# A nanobody against a Paenibacillus metallophosphoesterase

The nanobody covers a largely hydrophobic surface of this Paenibacillus metallophosphoesterase, where helical segments lie beside a short strand. All structures here are predicted, and every verdict on binding is computed from them, not measured.

Target sequence: MKRTIMISDIHGCIDQLNQMLHCIKFNSIDDQLILLGDYVDRGPNSKAVVDKVIELVSMHNAIALRGNHDQRLVDLINNDSALIRSKFIEHGGIQTLQSYCDINNMNNEISDEILNQAKDTIKTFLVIT

Starting nanobody: QVQLVESGGGLAKPGGSLRLSCVATGTSSRIAPGGWYRQAPGKDRELVAEITYGGTAKYADSVKGRFTISRDDAKNAVYLQMSDLKSEDTAVYYCNINLFIPNPRYLKSRAYWGQGTRVTVSS

Here is the predicted structure of the unmutated complex.
Amino acid sequence: MKRTIMISDIHGCIDQLNQMLHCIKFNSIDDQLILLGDYVDRGPNSKAVVDKVIELVSMHNAIALRGNHDQRLVDLINNDSALIRSKFIEHGGIQTLQSYCDINNMNNEISDEILNQAKDTIKTFLVIT
Amino acid sequence: QVQLVESGGGLAKPGGSLRLSCVATGTSSRIAPGGWYRQAPGKDRELVAEITYGGTAKYADSVKGRFTISRDDAKNAVYLQMSDLKSEDTAVYYCNINLFIPNPRYLKSRAYWGQGTRVTVSS
Repeated sequence: MKRTIMISDIHGCIDQLNQMLHCIKFNSIDDQLILLGDYVDRGPNSKAVVDKVIELVSMHNAIALRGNHDQRLVDLINNDSALIRSKFIEHGGIQTLQSYCDINNMNNEISDEILNQAKDTIKTFLVIT
Repeated sequence: QVQLVESGGGLAKPGGSLRLSCVATGTSSRIAPGGWYRQAPGKDRELVAEITYGGTAKYADSVKGRFTISRDDAKNAVYLQMSDLKSEDTAVYYCNINLFIPNPRYLKSRAYWGQGTRVTVSS
């Protein structure tokens, strides 16, 4: 085992994550990857980042911790309230829902339909724990 | 204890079909990825097919179009439908299943391997 690699604050930036892993020549046999959280919100493709994190954990021996942005998504899915929705939106969560849901215009609101769609698609990584 | 229960192997003729099953028992944890590897006598173990948590399948070139991997999350099972079998498909097939470890603070998985299922294709 040659290296322990820690990555944080990806925020939906799947291309930057993939480029970083390529540049450091990540090798899942010799390297231990630890992902420090904040995978979602703000950036262009939170779903793709979460999918990649699940791949890294399940296939490449990574360990993924939960950050504040990830916890807000978990809270939204598990404990929904007006306050939780408001804080989630305030911290860039609309981009997260847009990456998971087939929606063109949310108007900075989270409908029950959008939330149910998100629950179905997020349930296994950030929500079920 | 987690146990992988493999079934479905045996003898087939060229052009025939077999369906391999791998079921994880003794756990409530969900399958992350699952897959099948095979090892023929005198050869290295090779990936045959794998399916991600999200349902995306990947296949070795030698089996594309003939084999189909699937999963049933309610049963914690992974299946390999093998069609148009050829003599070069003769091997011991090993199920590989990763299970998420239940932990509220981090996400991690653990790999489990089956004991192996013999598949023989002969005329």

Numbering runs sequentially along each chain, without an antibody scheme. Every swap is in the nanobody, and each candidate is compared with the parent sequence, the best design so far.

## Candidate 1

Q: Y53 in CDR2 rests on target T124. In CDR3, N98 grazes target S58, while L107 contacts target V57 and pairs backbones with A64. Should Y53→T, N98→D and L107→Y go into affinity maturation?

A: No; together they are predicted to undermine binding severely. No reliable pose emerges, and no single swap can be blamed.

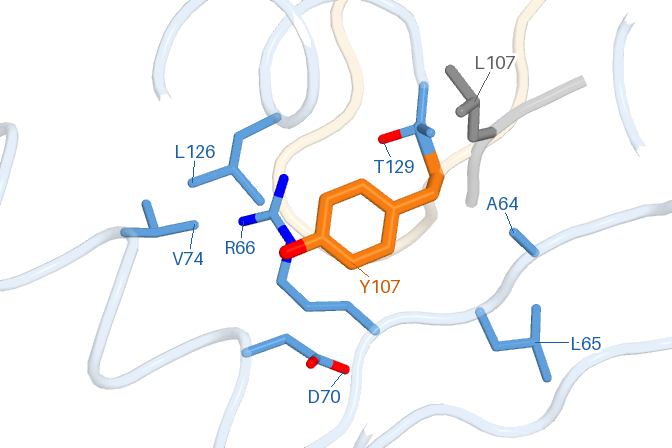
L107→Y near target A64, L65 and R66, with the old side chain gray, the new one orange and target residues blue. Here and below, any dashes link polar atoms that lie close in one sampled model; the description keeps to bonds found in a majority of the models.

## Candidate 2

Q: P33 in CDR1 lies against target S58 and M59. True or false: P33→Y would outperform the parent sequence.

A: True, by a large predicted margin, and it becomes the parent sequence. Y33 packs against target M59, and nanobody N98 gains a hydrogen bond to the target S58 backbone. The aromatic ring probably suits methionine's flexible, nonpolar side chain, and removing proline may also let the loops settle differently.

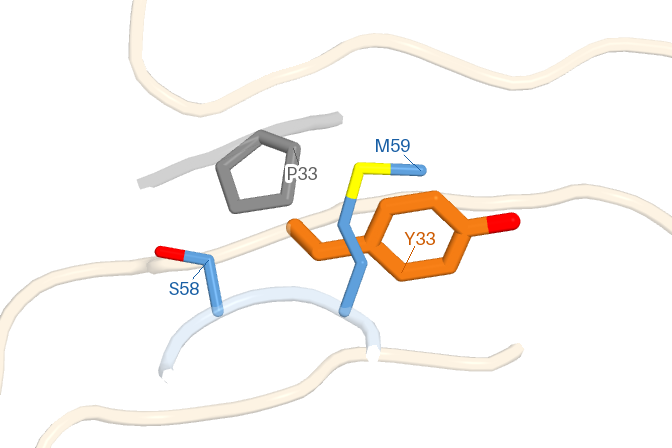
P33→Y beside target S58 and M59.

## Candidate 3

Q: K108 in CDR3 leans on target I63. Is K108→R a stronger binder, a weaker binder or no change?

A: No change is predicted, so K108 stays. Arginine also meets I63, probably because both side chains offer a hydrocarbon stem.

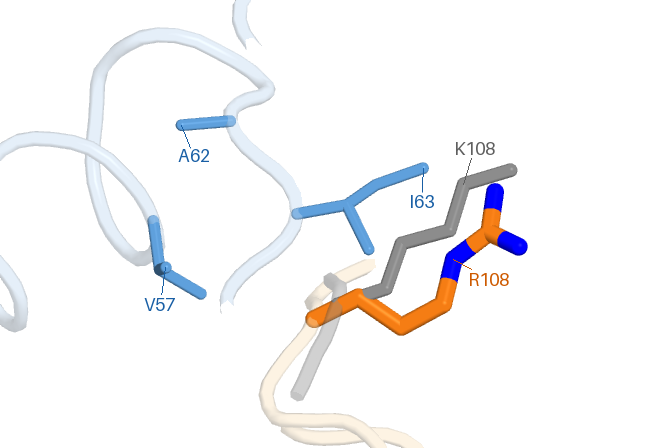
K108→R near target V57, A62 and I63.

## Candidate 4

Q: E50 in CDR2 brushes target M59; in CDR3, P104 grazes target R66 and K108 rests on I63. Do E50→M, P104→D and K108→S bring about stronger binding?

A: No, predicted binding weakens sharply, leaving no dependable pose. Serine may be too short to reach I63, and losing proline may loosen the loop, but these effects are not separated.

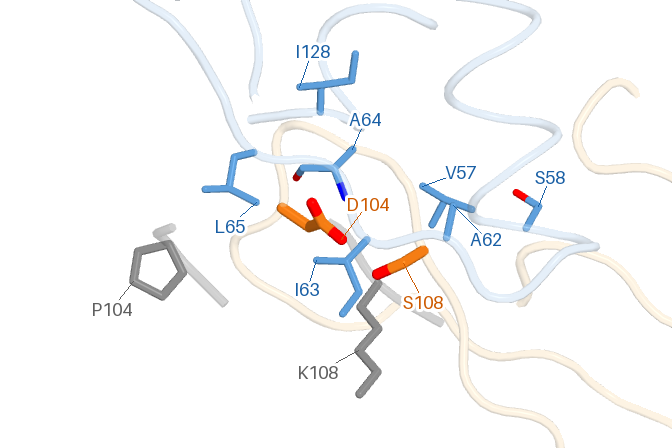
K108→S and P104→D, overlaid on the parent's pose, near target I63, A64 and L65.

## Candidate 5

Q: In the current parent sequence, Y53 contacts target I54 and V127, and F100 in CDR3 contacts target V57 and V127. L107 covers target V57, V127 and I128 while bonding to A64. Do Y53→D, F100→L and L107→I represent an improvement?

A: No, a large predicted regression, with no trustworthy pose. Removing aromatic rings and placing a charge beside hydrophobic residues could both contribute.

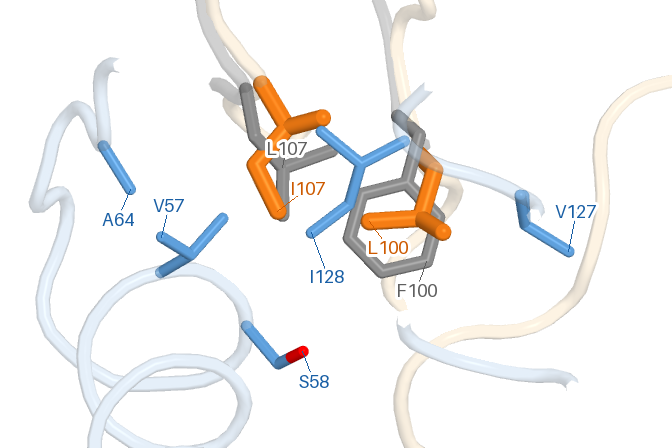
L107→I and F100→L near target V57, V127 and I128.

## Candidate 6

Q: In CDR1, R30 skims target V127 and A32 sits against S58; E50 brushes target M59. Should R30→F, A32→P and E50→L go into affinity maturation?

A: No; the model suggests they badly undermine binding and cannot place the nanobody with confidence. Proline might distort CDR1, though either other swap could be responsible.

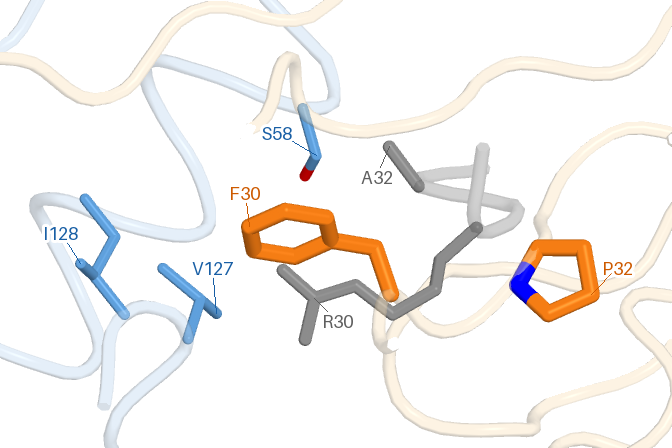
R30→F and A32→P near target S58, V127 and I128.

## Candidate 7

Q: R105 in CDR3 makes only glancing contact with target L65 and R66. True or false: R105→N would outperform the parent sequence.

A: False, the two are predicted to roughly tie. Asparagine is just as peripheral, suggesting that arginine's charge contributes little.

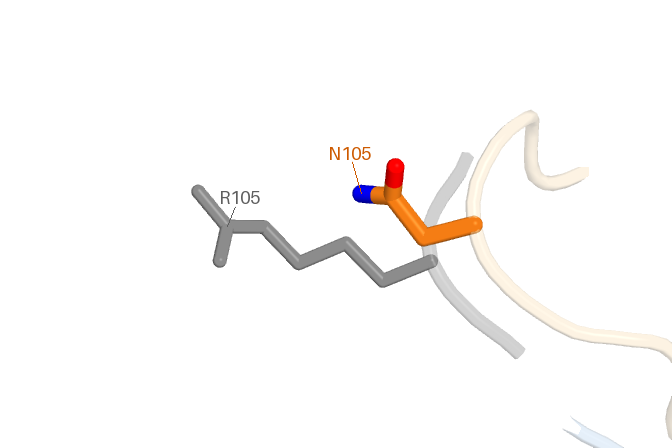
R105→N, with no target residue close enough to draw.

## Candidate 8

Q: The parent sequence retains R105, at the fringe of target L65 and R66. Sort R105→S: stronger binder, weaker binder or no change?

A: Essentially no change in predicted binding, so R105 stays. Serine keeps the same faint contact, implying that a long side chain is unnecessary here.

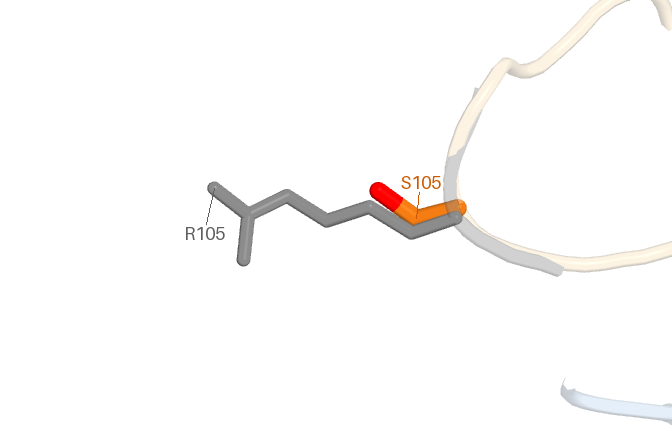
R105→S, with no target residue within drawing range.

## Candidate 9

Q: L107 nestles against target V57, V127 and I128 and pairs backbones with A64. Does L107→T bring about stronger binding?

A: No; predicted binding about matches the parent sequence, which keeps leucine. Threonine preserves the A64 bond and I128 packing, and adds a hydrogen bond to the I128 backbone. That may offset its lost packing against V57 and V127.

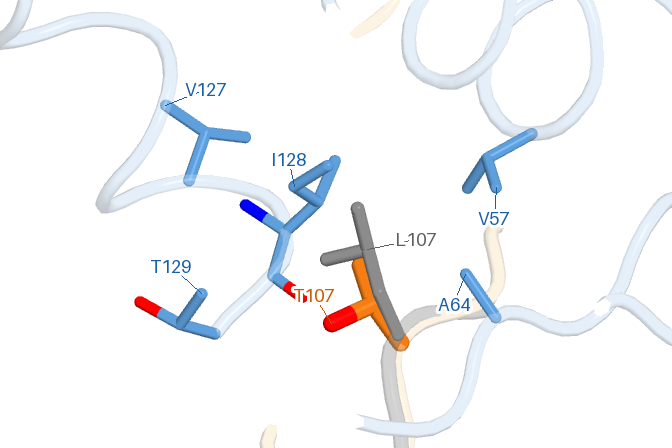
L107→T among target V57, A64, V127 and I128.

## Candidate 10

Q: Y33 rests on target M59, L107 occupies the patch around target V57 and I128, and S109 in CDR3 hydrogen-bonds to the V57 backbone. Do Y33→F, L107→F and S109→Y represent an improvement?

A: No, a steep predicted regression, without a credible pose. Added rings may crowd CDR3 against the target, although the lost Y33 hydroxyl cannot be excluded.

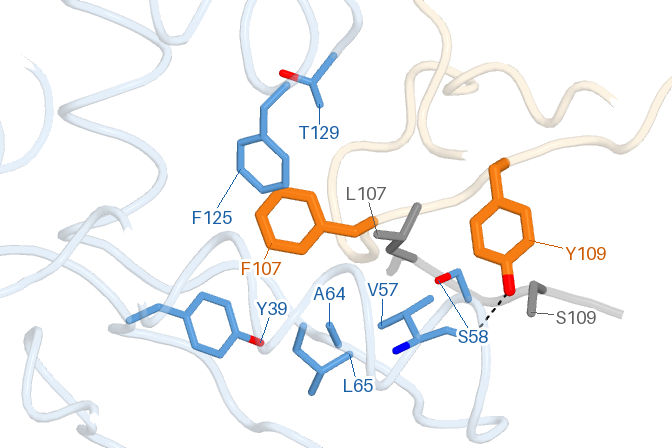
L107→F and S109→Y near target V57, S58, A64 and L65.

## Candidate 11

Q: Y33 lays its ring against target M59. Should Y33→Q go into affinity maturation?

A: No; it is expected to weaken binding. Glutamine still reaches M59, but its flexible, polar side chain probably provides a poorer packing surface.

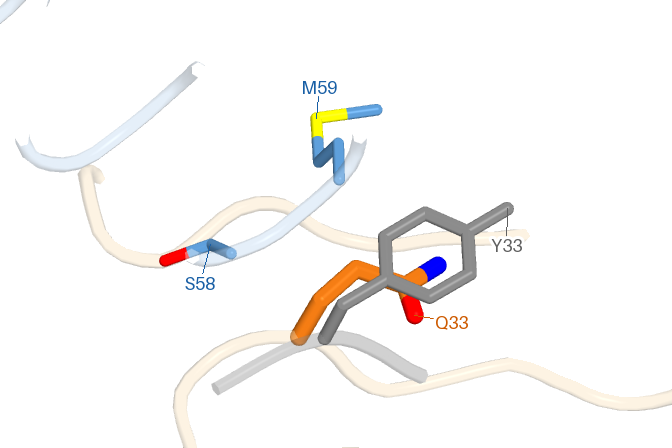
Y33→Q beside target S58 and M59.

## Candidate 12

Q: L107 combines packing on target V57, V127 and I128 with a backbone bond to A64. True or false: L107→P would outperform the parent sequence.

A: False, it is predicted to fall far short, and no reliable pose remains. Proline lacks a backbone NH and restricts the chain's shape, so it probably disrupts the A64 pairing that threonine preserves.

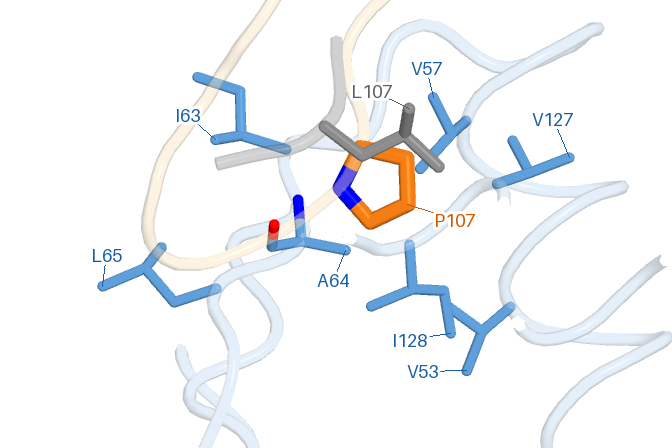
L107→P, overlaid on the parent's pose, near target V57, A64 and I128.

## Candidate 13

Q: S109 hydrogen-bonds to the backbone of target V57. Is S109→M a stronger binder, a weaker binder or no change?

A: A much weaker binder, by prediction, with no convincing pose. Methionine cannot replace the hydroxyl, and its length may overfill the space beside the target helix.

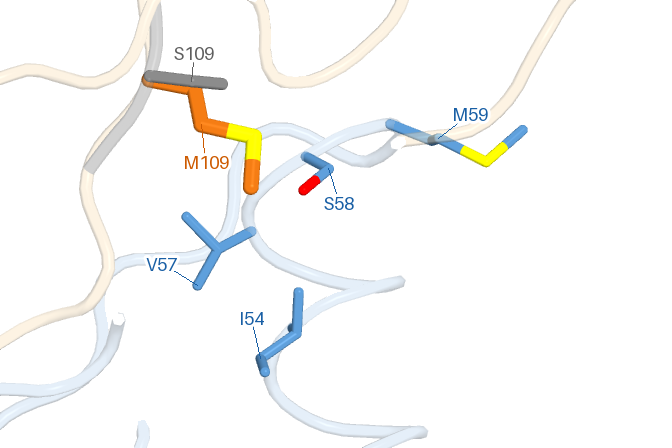
S109→M, overlaid on the parent's pose, near target V57, S58 and M59.

## Candidate 14

Q: In CDR3, P102 has no consistent target contact, R105 grazes target L65 and R66, and S109 bonds to the target V57 backbone. Do P102→A, R105→Y and S109→A bring about stronger binding?

A: Yes, stronger binding is predicted, and all three enter the parent sequence. A102 brushes target V127, Y105 pairs backbones with target R66, and A109 packs against target V57; nanobody Y106 loses contact with target I63. The loop may sit better along the target strand, but no swap earns individual credit. Alanine's acceptance suggests that size matters more than a hydroxyl at 109.

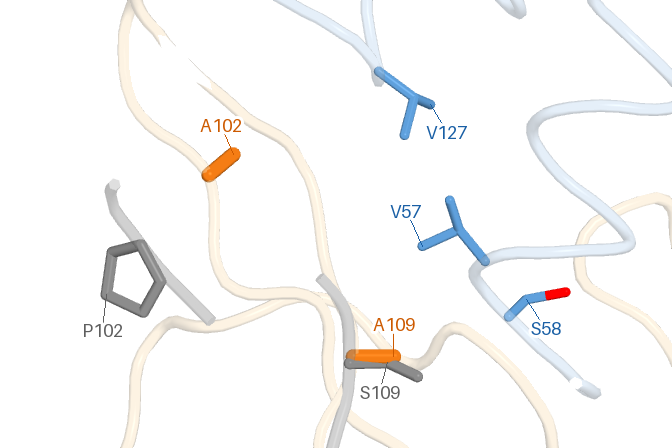
S109→A and P102→A near target V57, S58 and V127.

## Candidate 15

Q: Y53 spans target I54 and V127. Does Y53→L represent an improvement?

A: No, a predicted regression. Leucine only skims I54 and loses V127, so hydrophobicity alone seems insufficient without the ring's reach.

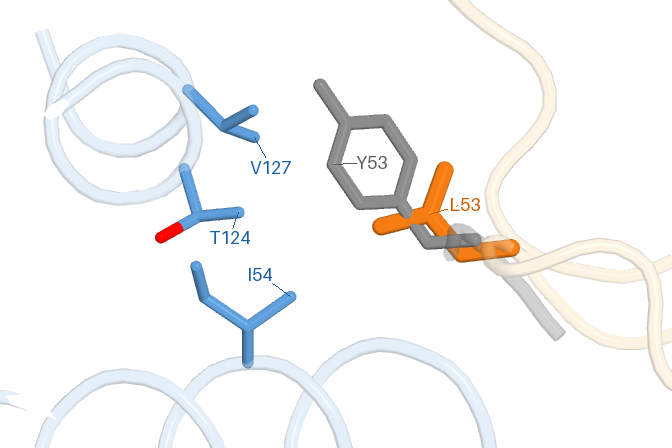
Y53→L near target I54, T124 and V127.

## Candidate 16

Q: A32 sits against target S58, Y105 pairs backbones with target R66, and Y106 in CDR3 rests on target L65. Should A32→H, Y105→G and Y106→V go into affinity maturation?

A: No; they are predicted to impair binding greatly, leaving the pose uncertain. Crowding from histidine, flexibility from glycine and reduced packing from valine are all plausible causes.

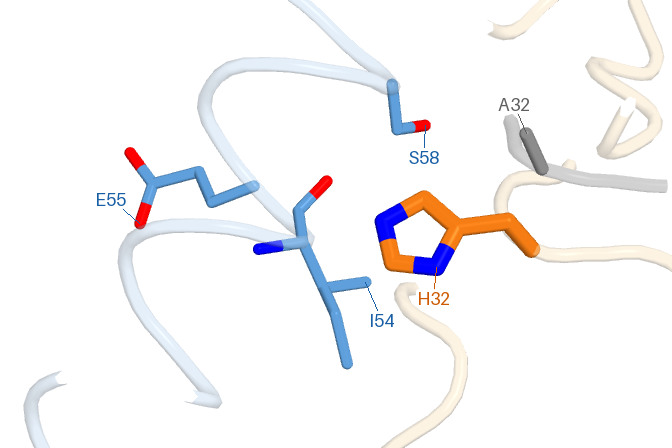
A32→H near target I54, E55 and S58.

## Candidate 17

Q: E50 brushes target M59, N98 bonds to the target S58 backbone, and F100 covers target V57, S58 and V127. True or false: E50→I, N98→T and F100→D would outperform the parent sequence.

A: False, they are predicted to underperform heavily, with no secure pose. Burying aspartate against valines is probably costly, and threonine may miss the S58 bond, but neither is tested alone.

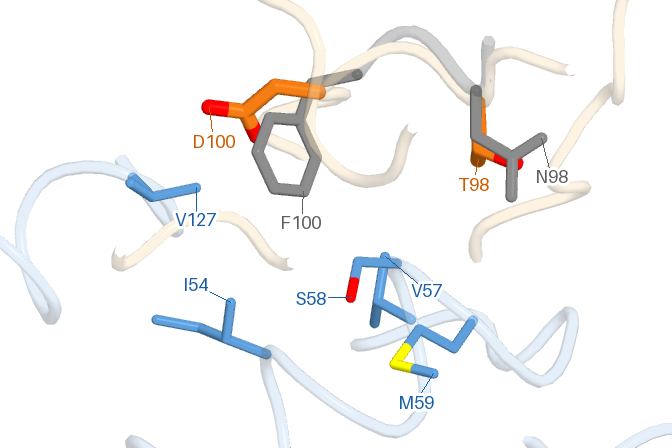
F100→D and N98→T, overlaid on the parent's pose, near target V57, S58 and V127.

## The resulting design

Candidate 14 is the best overall, carrying P33→Y, P102→A, R105→Y and S109→A. Its interface is confidently modelled, and its predicted binding is far better than the starting nanobody's.

Final nanobody: QVQLVESGGGLAKPGGSLRLSCVATGTSSRIAYGGWYRQAPGKDRELVAEITYGGTAKYADSVKGRFTISRDDAKNAVYLQMSDLKSEDTAVYYCNINLFIANPYYLKARAYWGQGTRVTVSS

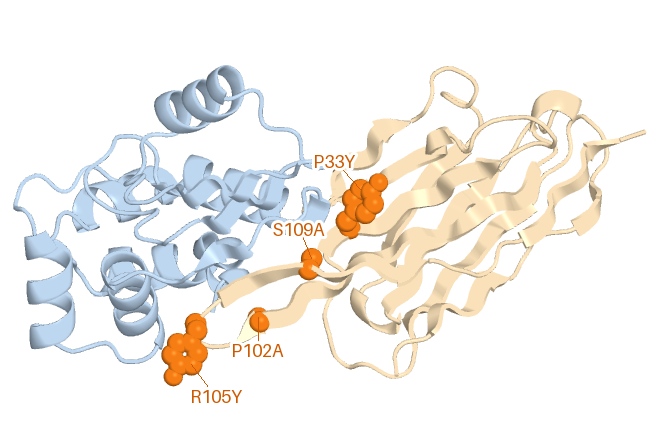
The final complex, with the target pale blue, the nanobody pale orange and side chains that differ from the start as orange spheres.

## What this target wants

The predictions favor aromatic side chains against the target's helical surface: nanobody Y33 on M59 and Y53 across I54 and V127. F100 also covers target V57 and V127, while N98 bonds to the target S58 backbone, though neither is varied alone.

They also favor CDR3 lying along the target strand, with backbone bonds from nanobody 107 to target A64 and from 104 and 105 to R66. Leucine or threonine serves at 107, and lysine or arginine at 108 rests on target I63. Position 105 tolerates varied side chains, while 109 appears to need a small one, alanine or serine.

The clearest swaps to avoid are proline at 107, methionine at 109, glutamine at 33 and leucine at 53. Acidic residues facing the hydrophobic patch and added bulk at 32 or 107 also look unfavorable, but that evidence comes only from combined swaps.